The target is the SPW repeat domain-containing protein from *Sphingobacterium* sp., and the chain used here may be only one domain of it.

Target sequence: MQRTISTSTHAFLDYLASVTLLGGPWIFGFQHEPMAKTISLLSGAAIAMVSFFTYFEGGVVRFLSMRVHLSLDALVGLSLIAVPMMFNFSDPGRTFIITMGTLNFAGAVSTWSSPPKDLVK

The binder is a 70-residue minibinder, two helices joined by a short loop.

Starting design: SEALKAKLKAFKDAWFALLPALVKKYREADGPDGEDAEEAEEEDEEQVPIVMKILEPVFGGFAKFALSQQ

Predicted complex (target, then binder):
């Protein structure tokens, strides 16, 4: 079921995740937690930047291969899981950031498991 | 806060080690069955160093900020 995500769907999910992370500190009320706020904002900006520069349906300036994009997504996802533990973030920021990291990592590895259908036809 | 500095360095070092390894893993998953394995490798060899060069100041800035929050 979650083994294959098209590059088009991945593009939508990445930009949605970016906006959610950029707004997260204020949506969930952790804007006064400097580390959690910074991680949420930094990751949201990074996902949007990486997507903007990638060769796929969501890209505008085609520079990065989809392989580099997915690798960065996976690393961002793992970082969003690890950093809240490294710095002992408090809820609700902790839960939000770990959840977003888990979803981002799952998306990265799910796309990796099958070739995109648009490359075939 | 030498412990925090060590954690931040390890985090950066892990990223710089893992990024090229993951790119290679994705390329190998595509490459054996892919049409453009040589072209894909050349793209990655060009792009990965550029990405790492951009990431260095990002990690430096984050580390400086994190240390200021002690």
């Amino acid at each position: 079921m979650q083994r294959t995500i098209s590059t088009s769907t991945h593009a939508f999910l990445d930009y949605l995740a970016s906006v959610t992370l950029l707004g997260g500190p204020w949506i969930f009320g952790f804007q006064h937690e400097p580390m959690a706020k910074t991680i949420s904002l930094l990751s949201g900006a990074a996902i949007a930047m990486v997507s903007f520069f990638t060769y796929f349906e969501g890209g505008v300036v085609r520079f990065l291969s989809m392989r580099v994009h997915l690798s960065l997504d996976a690393l961002v996802g793992l970082s969003l899981i690890a950093v809240p533990m490294m710095f002992n973030f408090s809820d609700p920021g902790r839960t939000f950031i770990i959840t977003m990291g888990t979803l981002n990592f799952a998306g990265a590895v799910s796309t990796w498991s099958s070739p995109p259908k648009d490359l075939v036809k | 806060s030498e412990a925090l500095k060590a954690k931040l360095k390890a985090f950066k070092d892990a990223w710089f080690a893992l990024l090229p390894a993951l790119v290679k893993k994705y390329r190998e998953a595509d490459g054996p069955d892919g049409e453009d394995a040589e072209e894909a490798e050349e793209e990655d060899e060009e792009q990965v160093p550029i990405v790492m060069k951009i990431l260095e100041p990002v990690f430096g800035g984050f580390a400086k900020f994190a240390l200021s929050q002690q």

No binding was measured: the structures and the effects described here are all output from a structure prediction model.

In the modelled complex, both binder helices lie against a mostly nonpolar target surface. Along helix 1, binder residues L4, F11, W15, L18, L19 and L22 meet target residues F87, V83, S79, V76, L75 and L72. Near the end of that helix, binder Y26 touches target R67, L70, S71 and W112. Helix 2 begins with acidic residues, of which E43 and D44 form salt bridges with target R67. Q47 then hydrogen-bonds to the backbone of target F63 and S65, and V58, F62, F65, A66 and Q69 cover target P34, M35, T38, I39, L42 and F87.

Each trial mutates the reference, the best design so far. A variant becomes the new reference only if it is predicted to bind better.

## Trial 1: L22H + Q69L

L22 is in helix 1 and Q69 is near the end of helix 2. Together the mutations bring a large predicted loss, and the reference stays. In the reference, L22 rests against target S71 and L75 while its backbone hydrogen-bonds to S71; Q69 lies on target P34 and M35. The model does not place the variant reliably, so there are no new contacts to read. One plausible factor is that histidine, more polar than leucine, suits L75 poorly, but the trial cannot separate the two mutations.

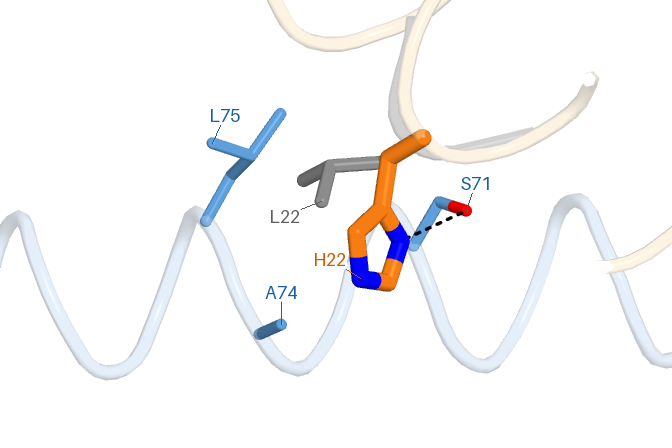
Close-up of L22H, with the old side chain in gray, the new one in orange, and target residues S71, A74 and L75 in blue. Throughout, dashed lines are the polar contacts of just the one model drawn; the text goes by what most predictions agree on, which may be fewer bonds.

## Trial 2: F62L

F62 sits in the second half of helix 2. Changing it to leucine leaves predicted affinity about where it was, so the reference is kept. The phenylalanine touches target M35, I39 and F87, whereas the leucine keeps only I39. Leucine is smaller but still nonpolar, which may be why the lost contacts cost so little.

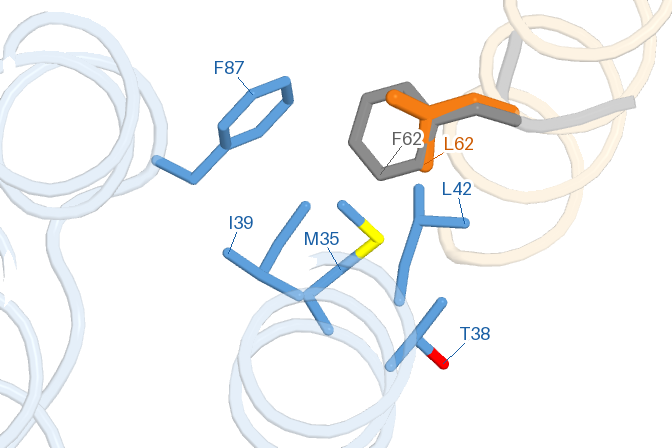
Close-up of F62L, with target residues M35, T38, I39, L42 and F87 drawn.

## Trial 3: F11Y + D30E

F11 lies in the first half of helix 1, D30 at its far end. The double mutant is predicted to bind worse and is set aside. Y11 still meets target S79 and V83, as F11 did. E30 forms a salt bridge with target R67, which D30 only grazed, and binder W15 also reaches target L72. The contacts therefore look no poorer, and they do not explain the loss. The new salt bridge, at least, is not enough to make this pair a gain.

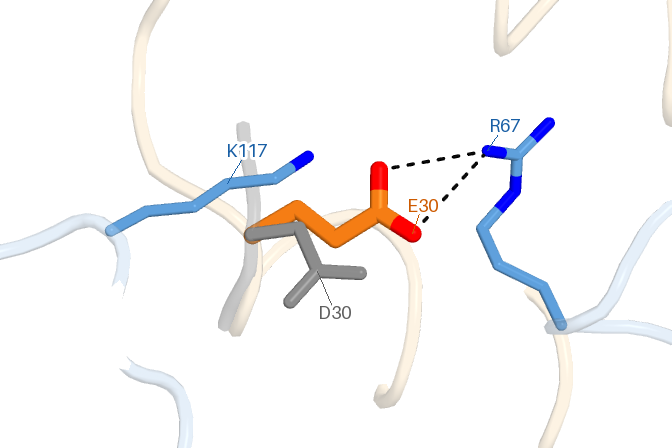
Close-up of D30E, with target residues R67 and K117 drawn.

## Trial 4: F65L

F65 is in helix 2, near the binder's C-terminus. Its replacement by leucine gives a predicted gain, and F65L becomes the reference. Both side chains touch the same target residues, P34, M35 and T38. Elsewhere, binder K7 now meets target M86, D30 forms a salt bridge with target R3, and Y26 trades target W112 for S113, while A29 also leaves W112. Perhaps the smaller nonpolar side chain simply fits this patch more easily; since the mutation is alone, the gain is its own.

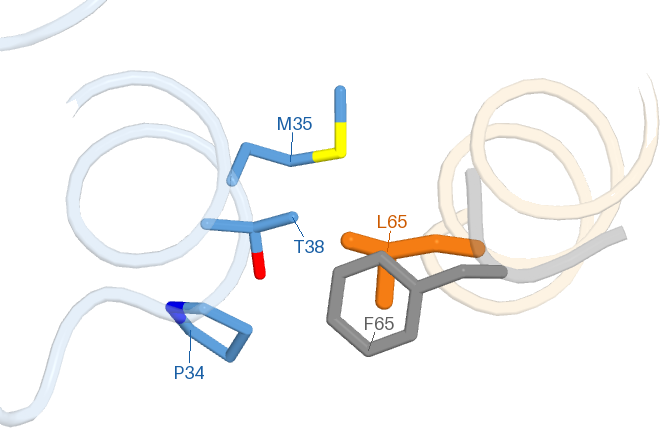
Close-up of F65L, with target residues P34, M35 and T38 drawn.

## Trial 5: A29E + D44E

A29 is close to the end of helix 1, and D44 is in the acidic stretch of helix 2. Predicted affinity is essentially unchanged, so the reference stands. E29 gains a salt bridge with target R3. E44 keeps D44's hydrogen bond to target S65 and its salt bridge with R67, and also lies against S65, R67 and V68. Against that, binder A40 and E43 both lose their bonds to R67. Gains and losses may roughly cancel.

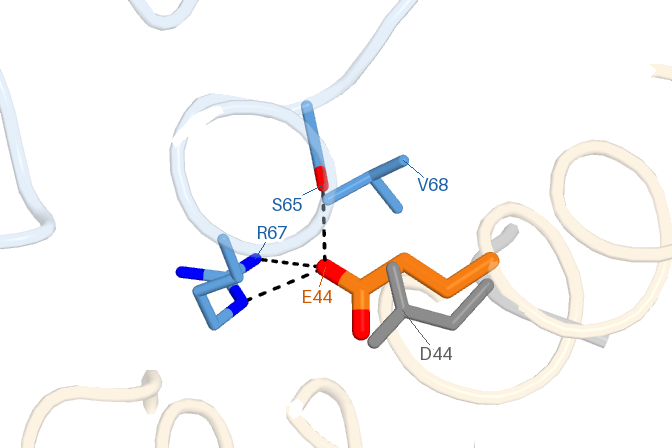
Close-up of D44E, with target residues S65, R67 and V68 drawn.

## Trial 6: D44E

Here the helix 2 mutation is made by itself, on the same reference. It is predicted to bind worse, and the reference does not change. E44 makes the same contacts with target S65, R67 and V68 as in the previous trial. What differs is D30, which gives up its salt bridge with target R3 and its hydrogen bond to S113 and pairs with R67 instead. With both E44 and D30 now drawn to R67, R3 is left unpaired, a possible reason for the loss.

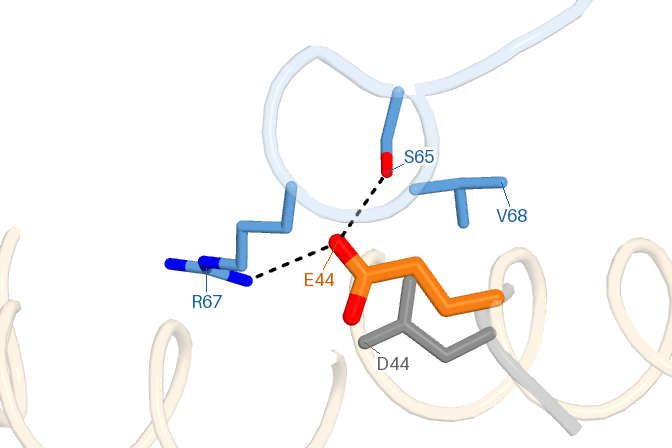
Close-up of D44E, with target residues S65, R67 and V68 drawn.

## Trial 7: K7I + R27P

Both positions are in helix 1, K7 near its start and R27 near its end. The predicted loss is large, and the reference remains. K7's side chain hydrogen-bonds to the backbone of target M86, and R27 lies against target R67. The variant has no dependable modelled pose. Isoleucine cannot make K7's hydrogen bond, and proline tends to disrupt helices; either could contribute, and the trial does not say which matters more.

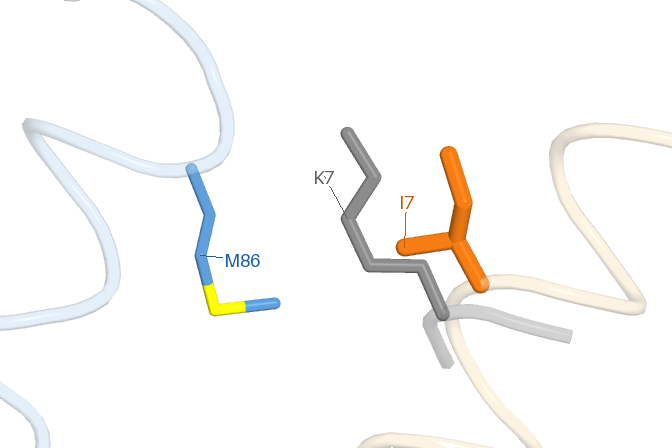
Close-up of K7I, the variant laid onto the earlier design's pose, with target residue M86 drawn.

## Trial 8: A29E + P49E

A29 is at the end of helix 1; P49, in helix 2, has no steady contact with the target. The pair is predicted to bind better and becomes the reference. E29 forms a salt bridge with target R3, a sensible match of opposite charges, while E49 touches nothing on the target. Binder W15, Q47 and I50 pick up target L72, V68 and F63, but A40 and E43 lose their bonds to R67. How the gain divides between the two mutations is unknown.

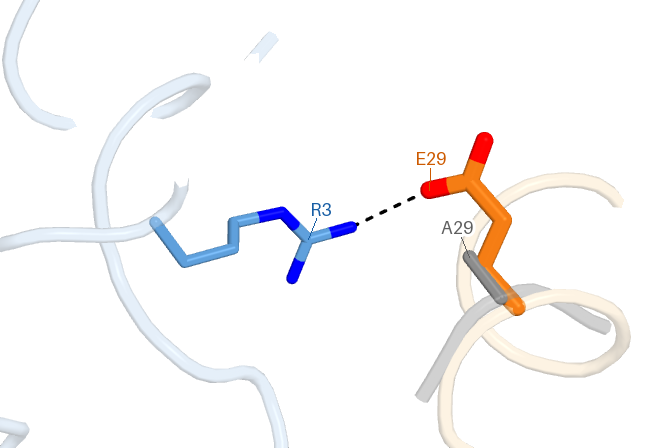
Close-up of A29E, with target residue R3 drawn.

## Trial 9: V58W + Q69L

Both mutations fall in the later part of helix 2. Predicted affinity falls, and the reference is unchanged. V58 touches target L42; W58 adds A46 and M49. L69 touches P34 and M35 just as Q69 did. More contact has not meant better predicted binding, and the contact list does not show why.

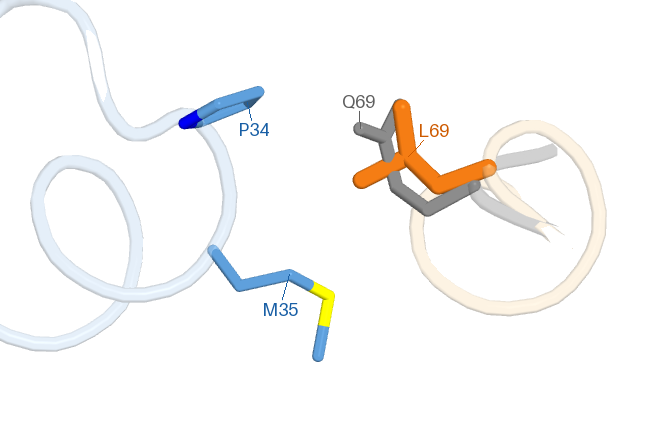
Close-up of Q69L, with target residues P34 and M35 drawn.

## Trial 10: V23A + F62W

V23 is in helix 1, F62 in helix 2. This combination is a predicted loss, so the reference holds. A23 keeps the backbone hydrogen bond to target S71 but no longer touches V68. W62 retains target M35, I39 and F87 and adds V83. Alanine's small side chain may leave V68 less well covered, though the tryptophan could equally be at fault.

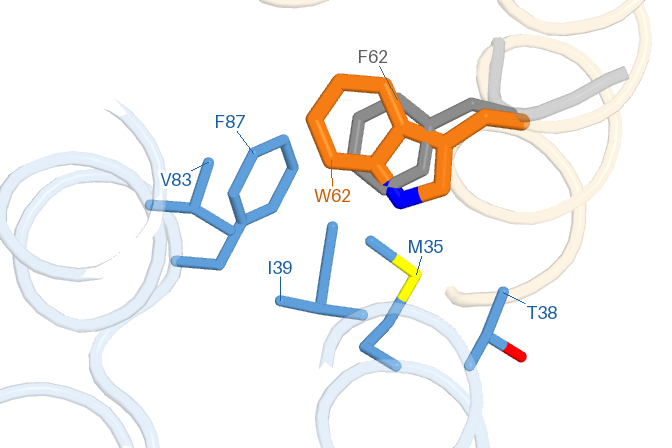
Close-up of F62W, with target residues M35, T38, I39, V83 and F87 drawn.

## Trial 11: L22I + V51S

L22 is in helix 1 and V51 near the middle of helix 2. The variant is predicted to bind worse, and the reference stays. I22 meets the same target residues as L22, S71 and L75. V51 rests on target L72, but S51 has only faint contact there. Serine is smaller and more polar than valine, a likely poor match for a leucine, though L22I may also contribute.

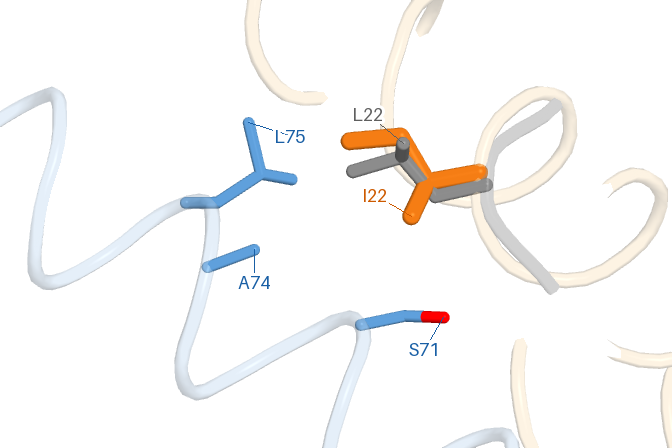
Close-up of L22I, with target residues S71, A74 and L75 drawn.

## Trial 12: L19M + D44E

L19 is in helix 1, and D44 returns on a reference that now carries E29 and E49. Predicted affinity rises, and the pair becomes the reference. M19 touches target S71, L72 and L75, as L19 did. E44 keeps its bonds to target S65 and R67 and adds contact with V68. The longer acid may suit this setting better than the earlier one, but L19M was never tried alone, so the credit stays shared.

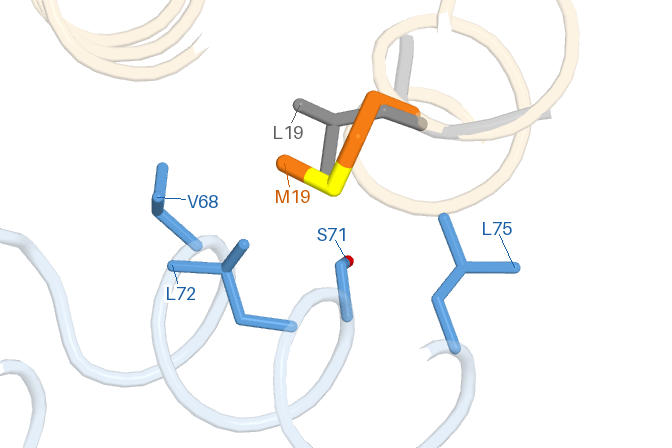
Close-up of L19M, with target residues V68, S71, L72 and L75 drawn.

## Trial 13: E29L + Q47A

E29 ends helix 1, and Q47 is in helix 2. Together they give a predicted loss, and the reference is retained. In this reference E29 no longer holds a steady target contact, and neither does L29. Q47's side chain hydrogen-bonds to the backbone of target F63 and S65 and touches F63, L64 and V68; A47 keeps only F63. Losing those hydrogen bonds probably hurts.

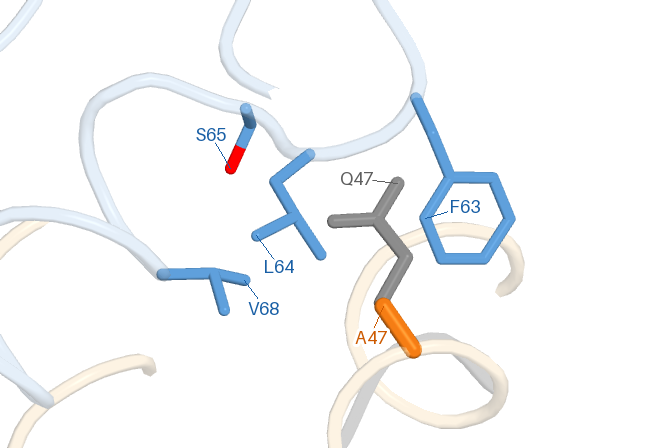
Close-up of Q47A, with target residues F63, L64, S65 and V68 drawn.

## Trial 14: V51M + F62W

Both mutations enlarge side chains in helix 2. The variant is predicted to bind worse, leaving the reference in place. M51 adds target L64 to L72, and W62 adds T38 and V83 to M35 and F87. Meanwhile, in helix 1, F11 loses M86, W15 loses L72 and L22 loses L75. The extra bulk may disturb those neighbouring contacts.

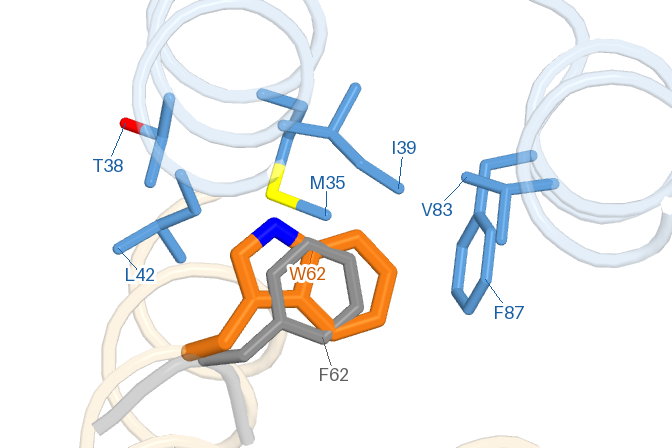
Close-up of F62W, with target residues M35, T38, I39, L42, V83 and F87 drawn.

## Trial 15: L4E + Q47L

L4 is near the start of helix 1, Q47 in helix 2. The result is a large predicted loss, and the reference stays. L4 touches target F87, but E4 has no steady contact. L47 still covers target F63, L64 and V68 without Q47's hydrogen bonds to the backbone of F63 and S65. A charge facing an aromatic ring and missing hydrogen bonds are both plausible causes.

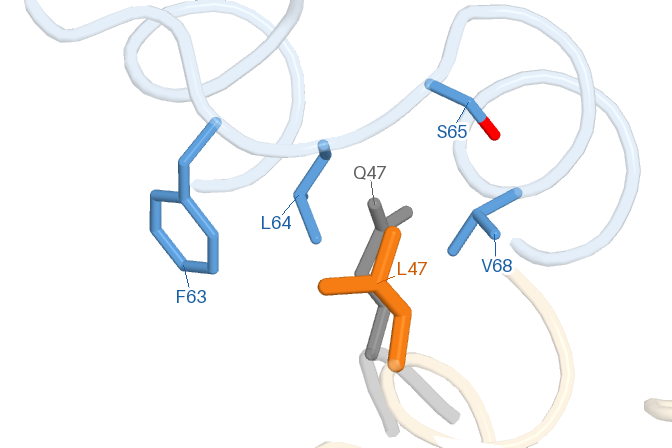
Close-up of Q47L, with target residues F63, L64, S65 and V68 drawn.

## Trial 16: F11Y + L22E

Both residues are in helix 1. Predicted affinity falls sharply, and the reference is kept. Y11 gains a hydrogen bond to target S79 but loses M86. E22 makes a backbone hydrogen bond to S71 yet no longer touches L75. Placing a charge where leucine met leucine is a likely contributor.

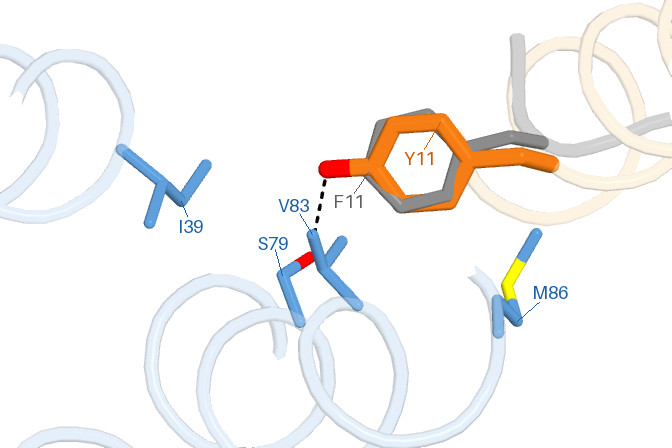
Close-up of F11Y, with target residues I39, S79, V83 and M86 drawn.

## The final design

The best design carries L19M, A29E, D44E, P49E and F65L, and is predicted to bind far better than the starting design.

Final design: SEALKAKLKAFKDAWFALMPALVKKYREEDGPDGEDAEEAEEEEEEQVEIVMKILEPVFGGFAKLALSQQ

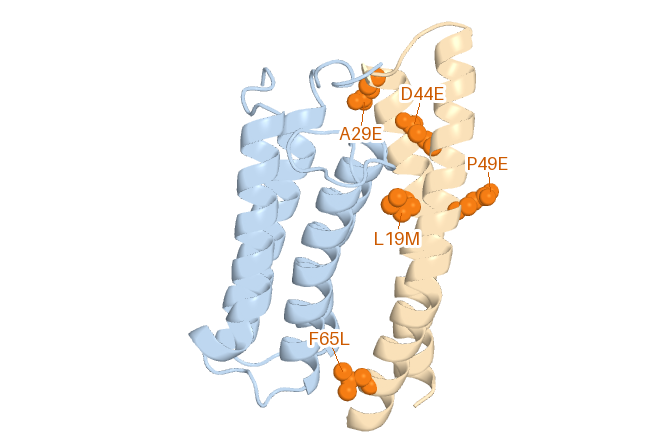
The whole final complex, with the target in pale blue, the binder in pale orange, and the side chains that differ from the start shown as orange spheres.

## What this target wants from a binder

The predictions favor a nonpolar helix 1 facing target L72, L75, V83, M86 and F87. Binder positions 4, 11, 19 and 22 do this work. At 22, histidine, isoleucine and glutamate all came with losses, and at 11 tyrosine did so twice, always alongside another mutation. Methionine at 19 was part of a gain.

On helix 2, position 65 gives the clearest lesson: leucine is predicted to beat phenylalanine against target P34, M35 and T38. Position 62 tolerates leucine, while tryptophan there appeared only in losing pairs. Position 51 seems to want a mid-sized nonpolar residue, since serine and methionine both came with losses.

Polar contacts matter at the edges. Glutamine at 47, bonding to the backbone of target F63 and S65, looks worth keeping, as does lysine at 7, though neither was tested alone. An acid at 44 suits target R67 and S65, but whether glutamate beats aspartate depends on the rest of the design.

What to avoid, as far as these predictions go, is charge in the nonpolar stretch of helix 1, and added bulk or extra contacts pursued for their own sake.